Client: The target is a DUF4124 domain-containing protein from the Telluria group, possibly just one domain of it: MRRLFCVLAGLCLTAQVSAQTMHKCVVDGKVTYSEAPCADGRGTTLAAPPAPPSDPQAKADLKRQQHELKQLQKERKQREARDEADLQRHDRRGAERRKRCDRLALDKKWADEDARAAVGSNADKARQRAQRTGEKLALECPR

The starting minibinder is: SRRRRNEDLFKEKKVPLRILQLMGAGAEAFEELLNEIRTLKAEAEANLEDEEDERLIEGIEALIEEAERAAAAA

Consultant: All structures and binding effects discussed here are computed, not measured.

Client: What does A29D do? The binder's A29, in its second helix, only grazes target L46.

Consultant: Predicted affinity is about the same. The aspartate rests on L46 and hydrogen-bonds to the backbone of target A47, with no clear benefit. The starting design remains the reference, the best so far, on which each mutant is built.

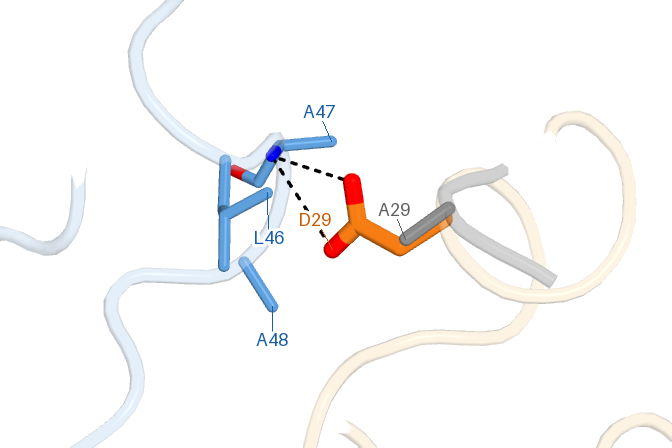
A29D beside target L46, A47 and A48, with the old side chain gray, the new one orange and target residues blue. In every panel, a dashed line is a polar contact in that particular model; the text follows the consensus of the predictions, so the two can differ.

Client: And D8G with V15D? In the binder's first helix, D8 lies against target R76 and pairs with R79, while V15 contacts target Q65, E68 and L69.

Consultant: Predicted affinity is far lower, and the mutant cannot be placed reliably. Glycine removes a salt bridge and may loosen the helix, while aspartate would put a charge beside greasy L69 and acidic E68. Either could be responsible.

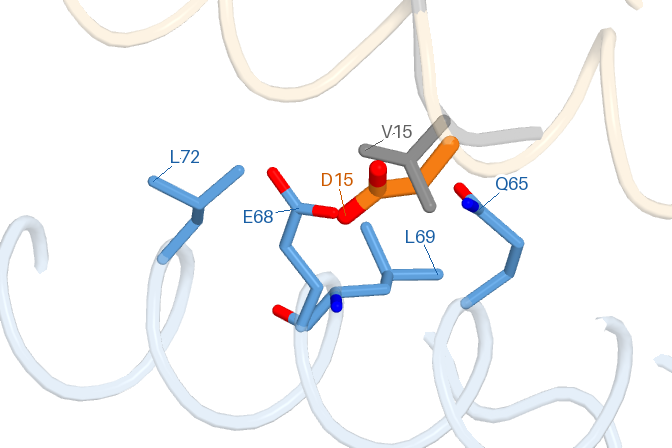
V15D, overlaid on the reference pose, with target Q65, E68, L69 and L72.

Client: What about R3S and E31Q? Neither binder residue has a lasting target contact.

Consultant: They leave predicted affinity essentially unchanged. The replacements also stay clear of the target, which probably explains it.

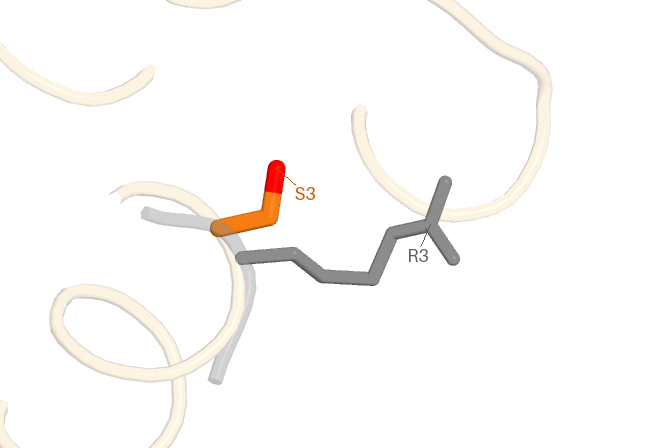
R3S, with no target residue close enough to draw.

Client: How about R5N with L9D? Binder R5 forms a salt bridge with target E80 but sits near the like charge of R76, which binder L9 leans on.

Consultant: This mutant has lower predicted affinity. N5 has no stable partner, D9 pairs with target K30, and binder E12 loses its packing against target L72, Q73 and R76. That suggests the helix sits less well, though the two mutations cannot be separated.

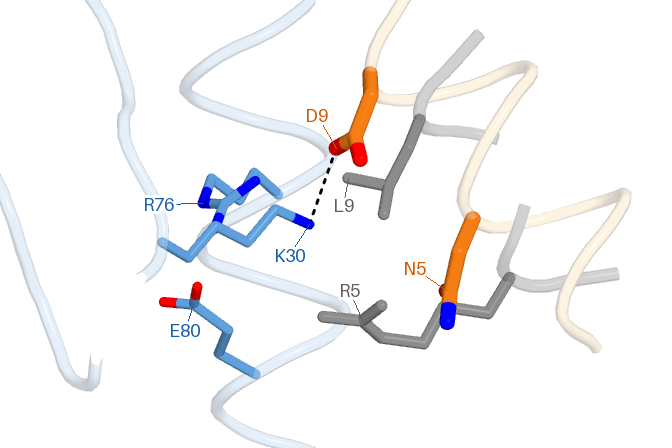
R5N and L9D with target K30, R76 and E80.

Client: Take P16E with M23I. Binder P16 touches target Y33 and L69, and binder M23 touches target M22 and L62.

Consultant: Predicted affinity is higher, and this becomes the reference. E16 keeps the old contacts, adds target V31 and hydrogen-bonds to Y33. I23 keeps its contacts and adds target P50. Removing a mid-helix proline may steady the helix, and isoleucine may fit the nonpolar patch well, but neither can be credited alone.

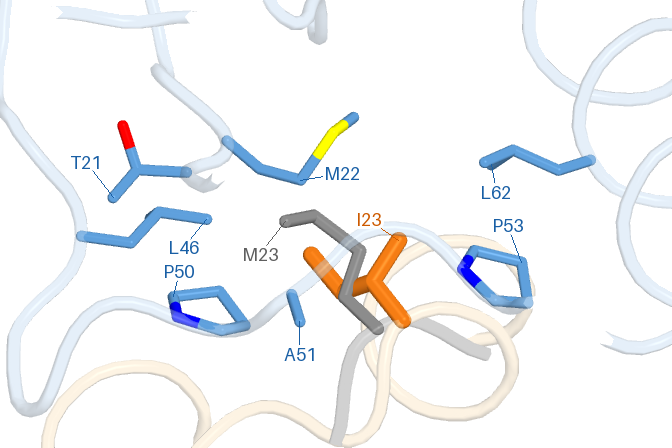
M23I among target M22, L46, P50 and L62.

Client: What of S1H? Binder S1 just brushes target D83.

Consultant: There is no real change in predicted affinity. Histidine makes the same glancing contact, so this tip of the chain seems to contribute little.

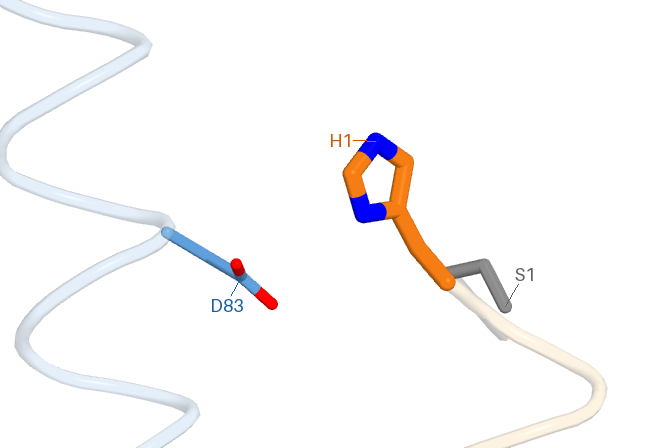
S1H near target D83.

Client: Suppose A29D is made on the current reference, where A29 still hardly reaches target L46?

Consultant: Here predicted affinity is higher, so A29D joins P16E and M23I in the reference. D29 sits against target L46 and A47 and hydrogen-bonds to the A47 backbone, plausibly securing that loop. The same bond formed earlier without a gain, so its value seems to depend on the rest of the binder. The contacts don't show why.

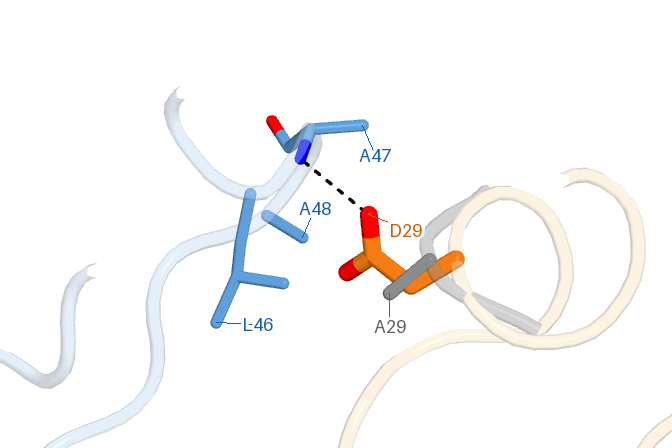
A29D with target L46, A47 and A48.

Client: How do L9V and L22F fare? Binder L9 rests on target R76, and L22 on target D61 and L62.

Consultant: Together they lower predicted affinity. V9 still touches R76 and F22 adds target A58, but binder I19 loses target L62, and binder E16 loses a salt bridge it has with target K24 in the reference. The ring may crowd its neighbours, though valine, a weaker helix former, could also contribute.

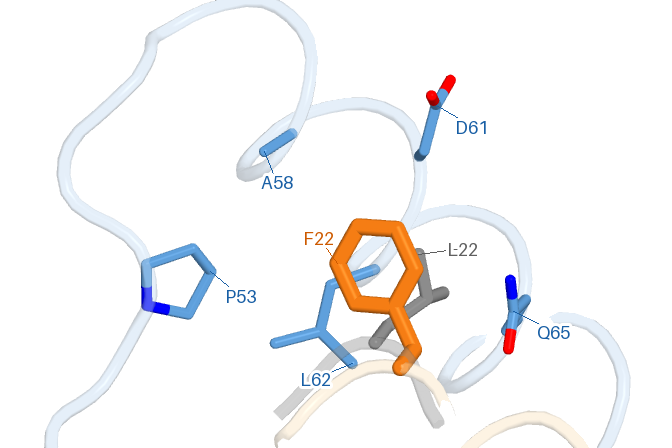
L22F with target A58, D61, L62 and Q65.

Client: And E12L with E32D? Binder E12 lies along target L69, L72, Q73 and R76, forming a salt bridge with R76. Binder E32 skims target K24 and T44.

Consultant: Predicted affinity comes out lower. L12 touches the same residues but cannot pair with R76, D32 falls out of contact, and binder R5 loses target E80. A wholly nonpolar side chain may suit this partly polar site poorly, though E12L is not isolated.

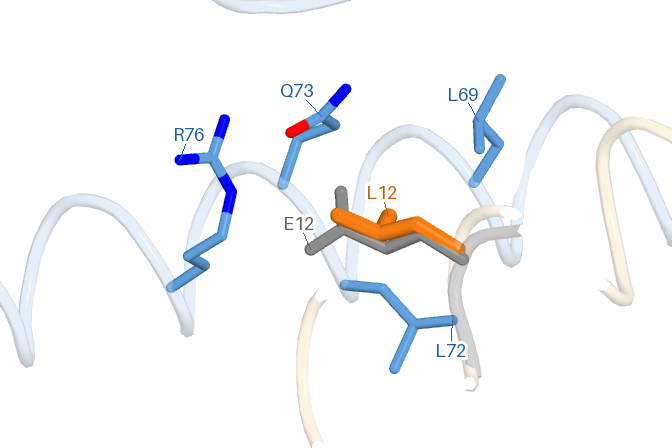
E12L against target L69, L72, Q73 and R76.

Client: What happens with L20Y and D29F? Binder L20 contacts target Y33, and D29 holds the target loop at L46 and A47.

Consultant: The result is lower predicted affinity, even though Y20 hydrogen-bonds to target K24 and Y33. F29 keeps only L46, and its side chain cannot bond to the A47 backbone. That loss is a likely cost, but the tyrosine may share the blame.

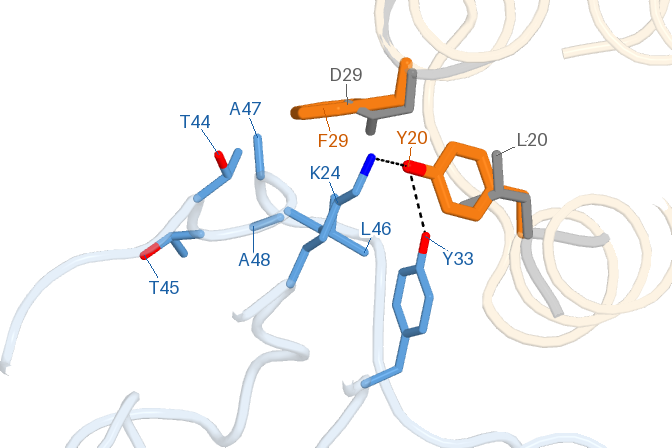
D29F and L20Y with target K24, Y33, L46 and A47.

Client: What about L9G alone, removing the side chain that meets target R76?

Consultant: Predicted affinity holds about level. G9 has no regular contact, and binder R5 loses its bridge to target E80, so both interactions appear dispensable.

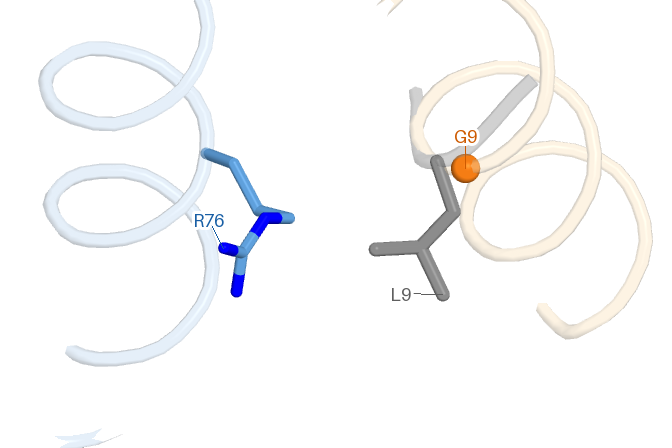
L9G near target R76.

Client: And D29Q, at the binder aspartate that touches target L46 and bonds to the A47 backbone?

Consultant: Predicted affinity is lower. Q29 retains L46 but loses A47 and the hydrogen bond, and binder E16 loses its pairing with target K24. Polarity alone seems insufficient: the short, charged aspartate probably meets the backbone better.

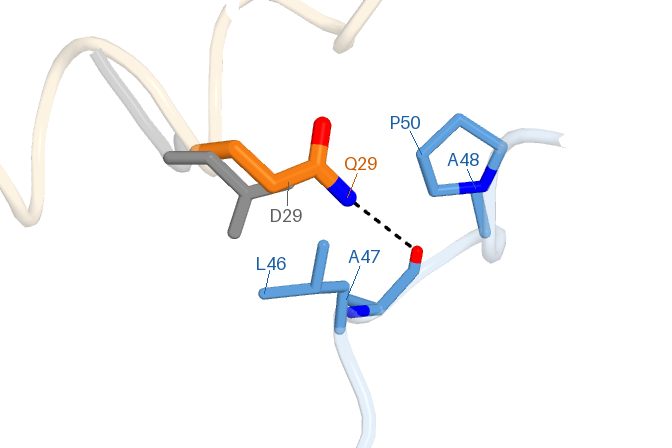
D29Q with target L46, A47, A48 and P50.

Client: How does I19R behave? Binder I19 sits among target Y33, L62 and Q65.

Consultant: It gives far lower predicted affinity, with no dependable binding position. I19 lies where the target's strand and helix meet, and a long, charged arginine probably cannot fit that largely nonpolar space.

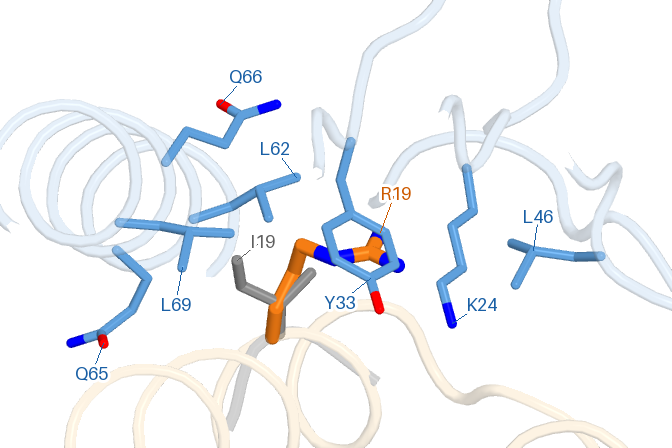
I19R, overlaid on the reference pose, with target Y33, L62, Q65 and L69.

Client: What does E32A do, given binder E32's faint contact with target K24 and T44?

Consultant: Predicted affinity barely moves. Alanine is out of contact, so the glutamate seems unnecessary. That points to E12L as the likelier cost in the E12L and E32D mutant.

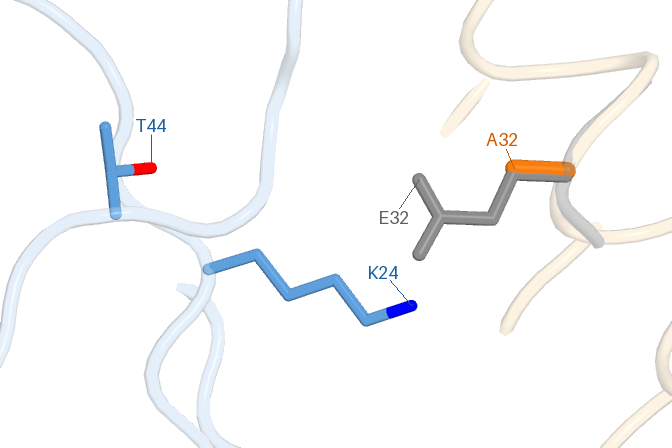
E32A near target K24 and T44.

Client: And L9F, a larger residue where the binder's leucine meets target R76?

Consultant: Predicted affinity is similar to the reference's. F9 also lies on R76. Since both glycine and phenylalanine are tolerated, size seems to matter little here.

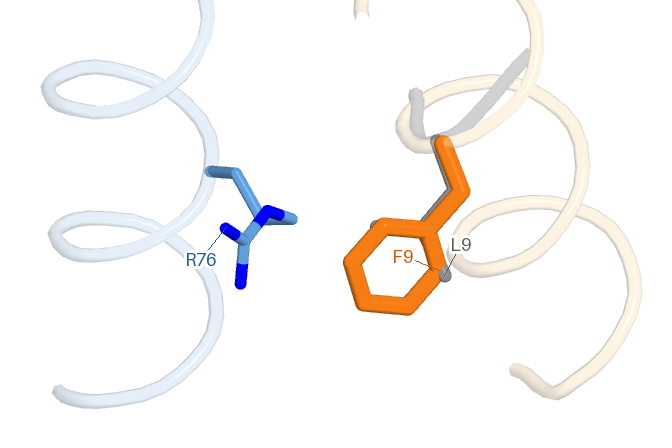
L9F beside target R76.

Client: Consider L9T with E12D. Both binder residues contact target R76, and E12 also spans target L69, L72 and Q73.

Consultant: For this pair, predicted affinity is lower. T9 loses contact. D12 keeps the R76 salt bridge but packs only against L69, and new bonds from binder D8 to R76 don't compensate. Given position 9's tolerance, aspartate's shorter reach is the likelier cause.

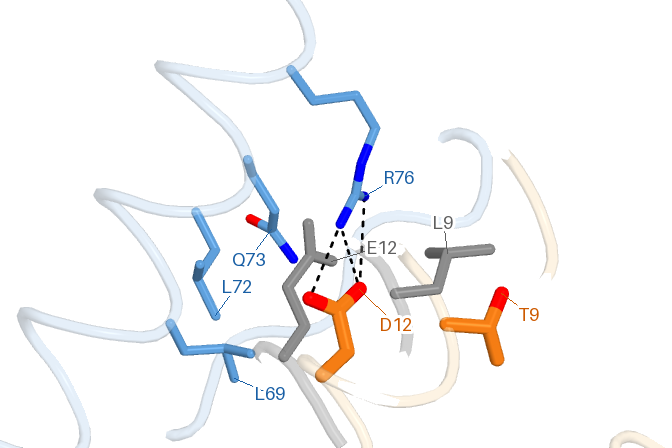
E12D and L9T with target L69, L72, Q73 and R76.

Client: What about L22N, replacing the binder leucine that lies on target D61 and L62?

Consultant: It makes little difference to predicted affinity. N22 touches target A58 and hydrogen-bonds to its backbone and to target Q65. Those polar contacts may offset the lost packing.

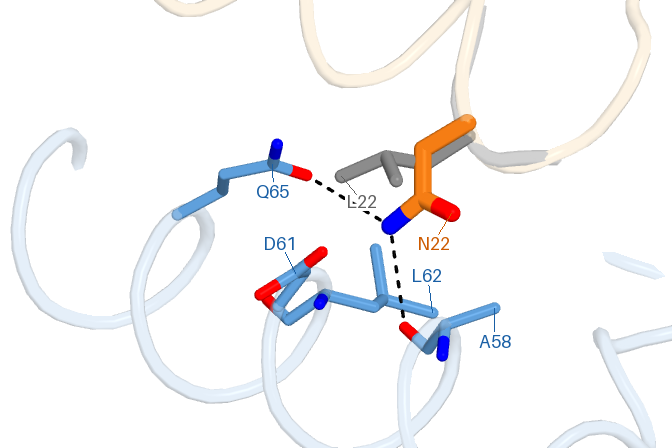
L22N with target A58, D61, L62 and Q65.

Client: And E12H with I23W? Binder E12 covers target L69, L72, Q73 and R76, with its salt bridge, while I23 contacts target M22, P50 and L62.

Consultant: Predicted affinity stays roughly where it is. H12 keeps that packing and, in place of the salt bridge, hydrogen-bonds to the L72 backbone. W23 leaves P50 and L62, spreads over target Q20, T21, M22, L46 and P49, and bonds to the A47 backbone. Both may be tolerated, or one may mask the other's cost.

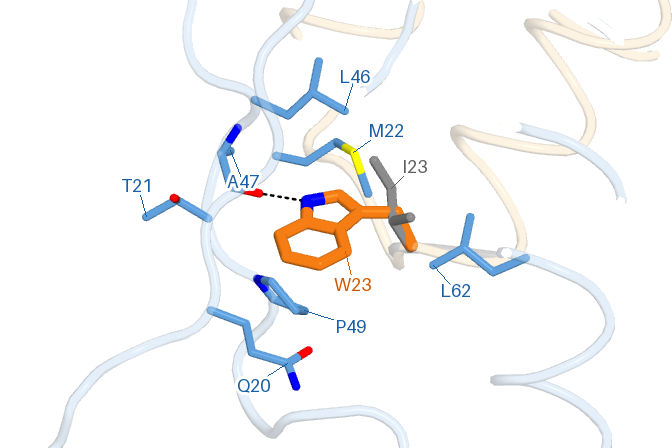
I23W with target Q20, T21, M22, L46, A47 and P49.

Client: Which design is best overall?

Consultant: The reference carrying P16E, M23I and A29D. Its predicted affinity is far higher than the starting design's, and its interface is modelled with confidence: SRRRRNEDLFKEKKVELRILQLIGAGAEDFEELLNEIRTLKAEAEANLEDEEDERLIEGIEALIEEAERAAAAA

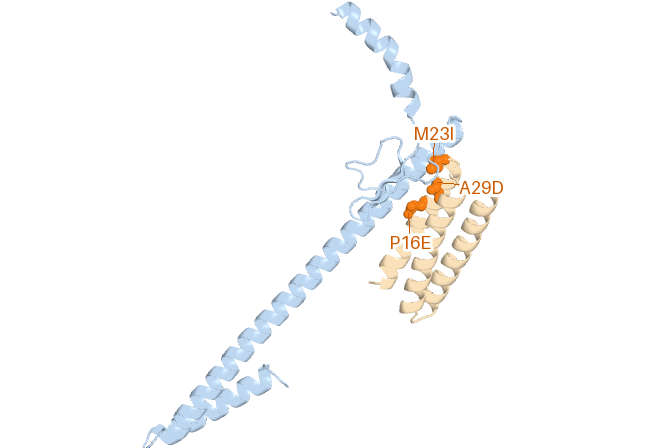
The final complex, with the target pale blue, the binder pale orange and side chains that differ from the start as orange spheres.

Client: So what does this target want from a binder?

Consultant: The predictions favor a helix lying along the target's helix from L62 to R76, with isoleucine at binder position 19 against target Y33 and L62. Beside it, they favor E16, reaching target Y33 and K24, together with nonpolar I23 against target M22, P50 and L62. With those in place, aspartate at 29 is preferred for the target's A47 backbone.

Binder position 12 seems to need both reach and polarity, as glutamate and perhaps histidine provide. V15 on target L69 and D8 paired with target R79 are worth keeping, though they were only changed together. Binder positions 1, 3, 31 and 32 look permissive, 9 accepts glycine or phenylalanine, and 22 accepts asparagine.

The predictions argue most clearly against arginine at 19 and glutamine at 29. From paired mutations, they also caution against aspartate at 9 or 15, leucine or aspartate at 12, and phenylalanine at 22 or 29.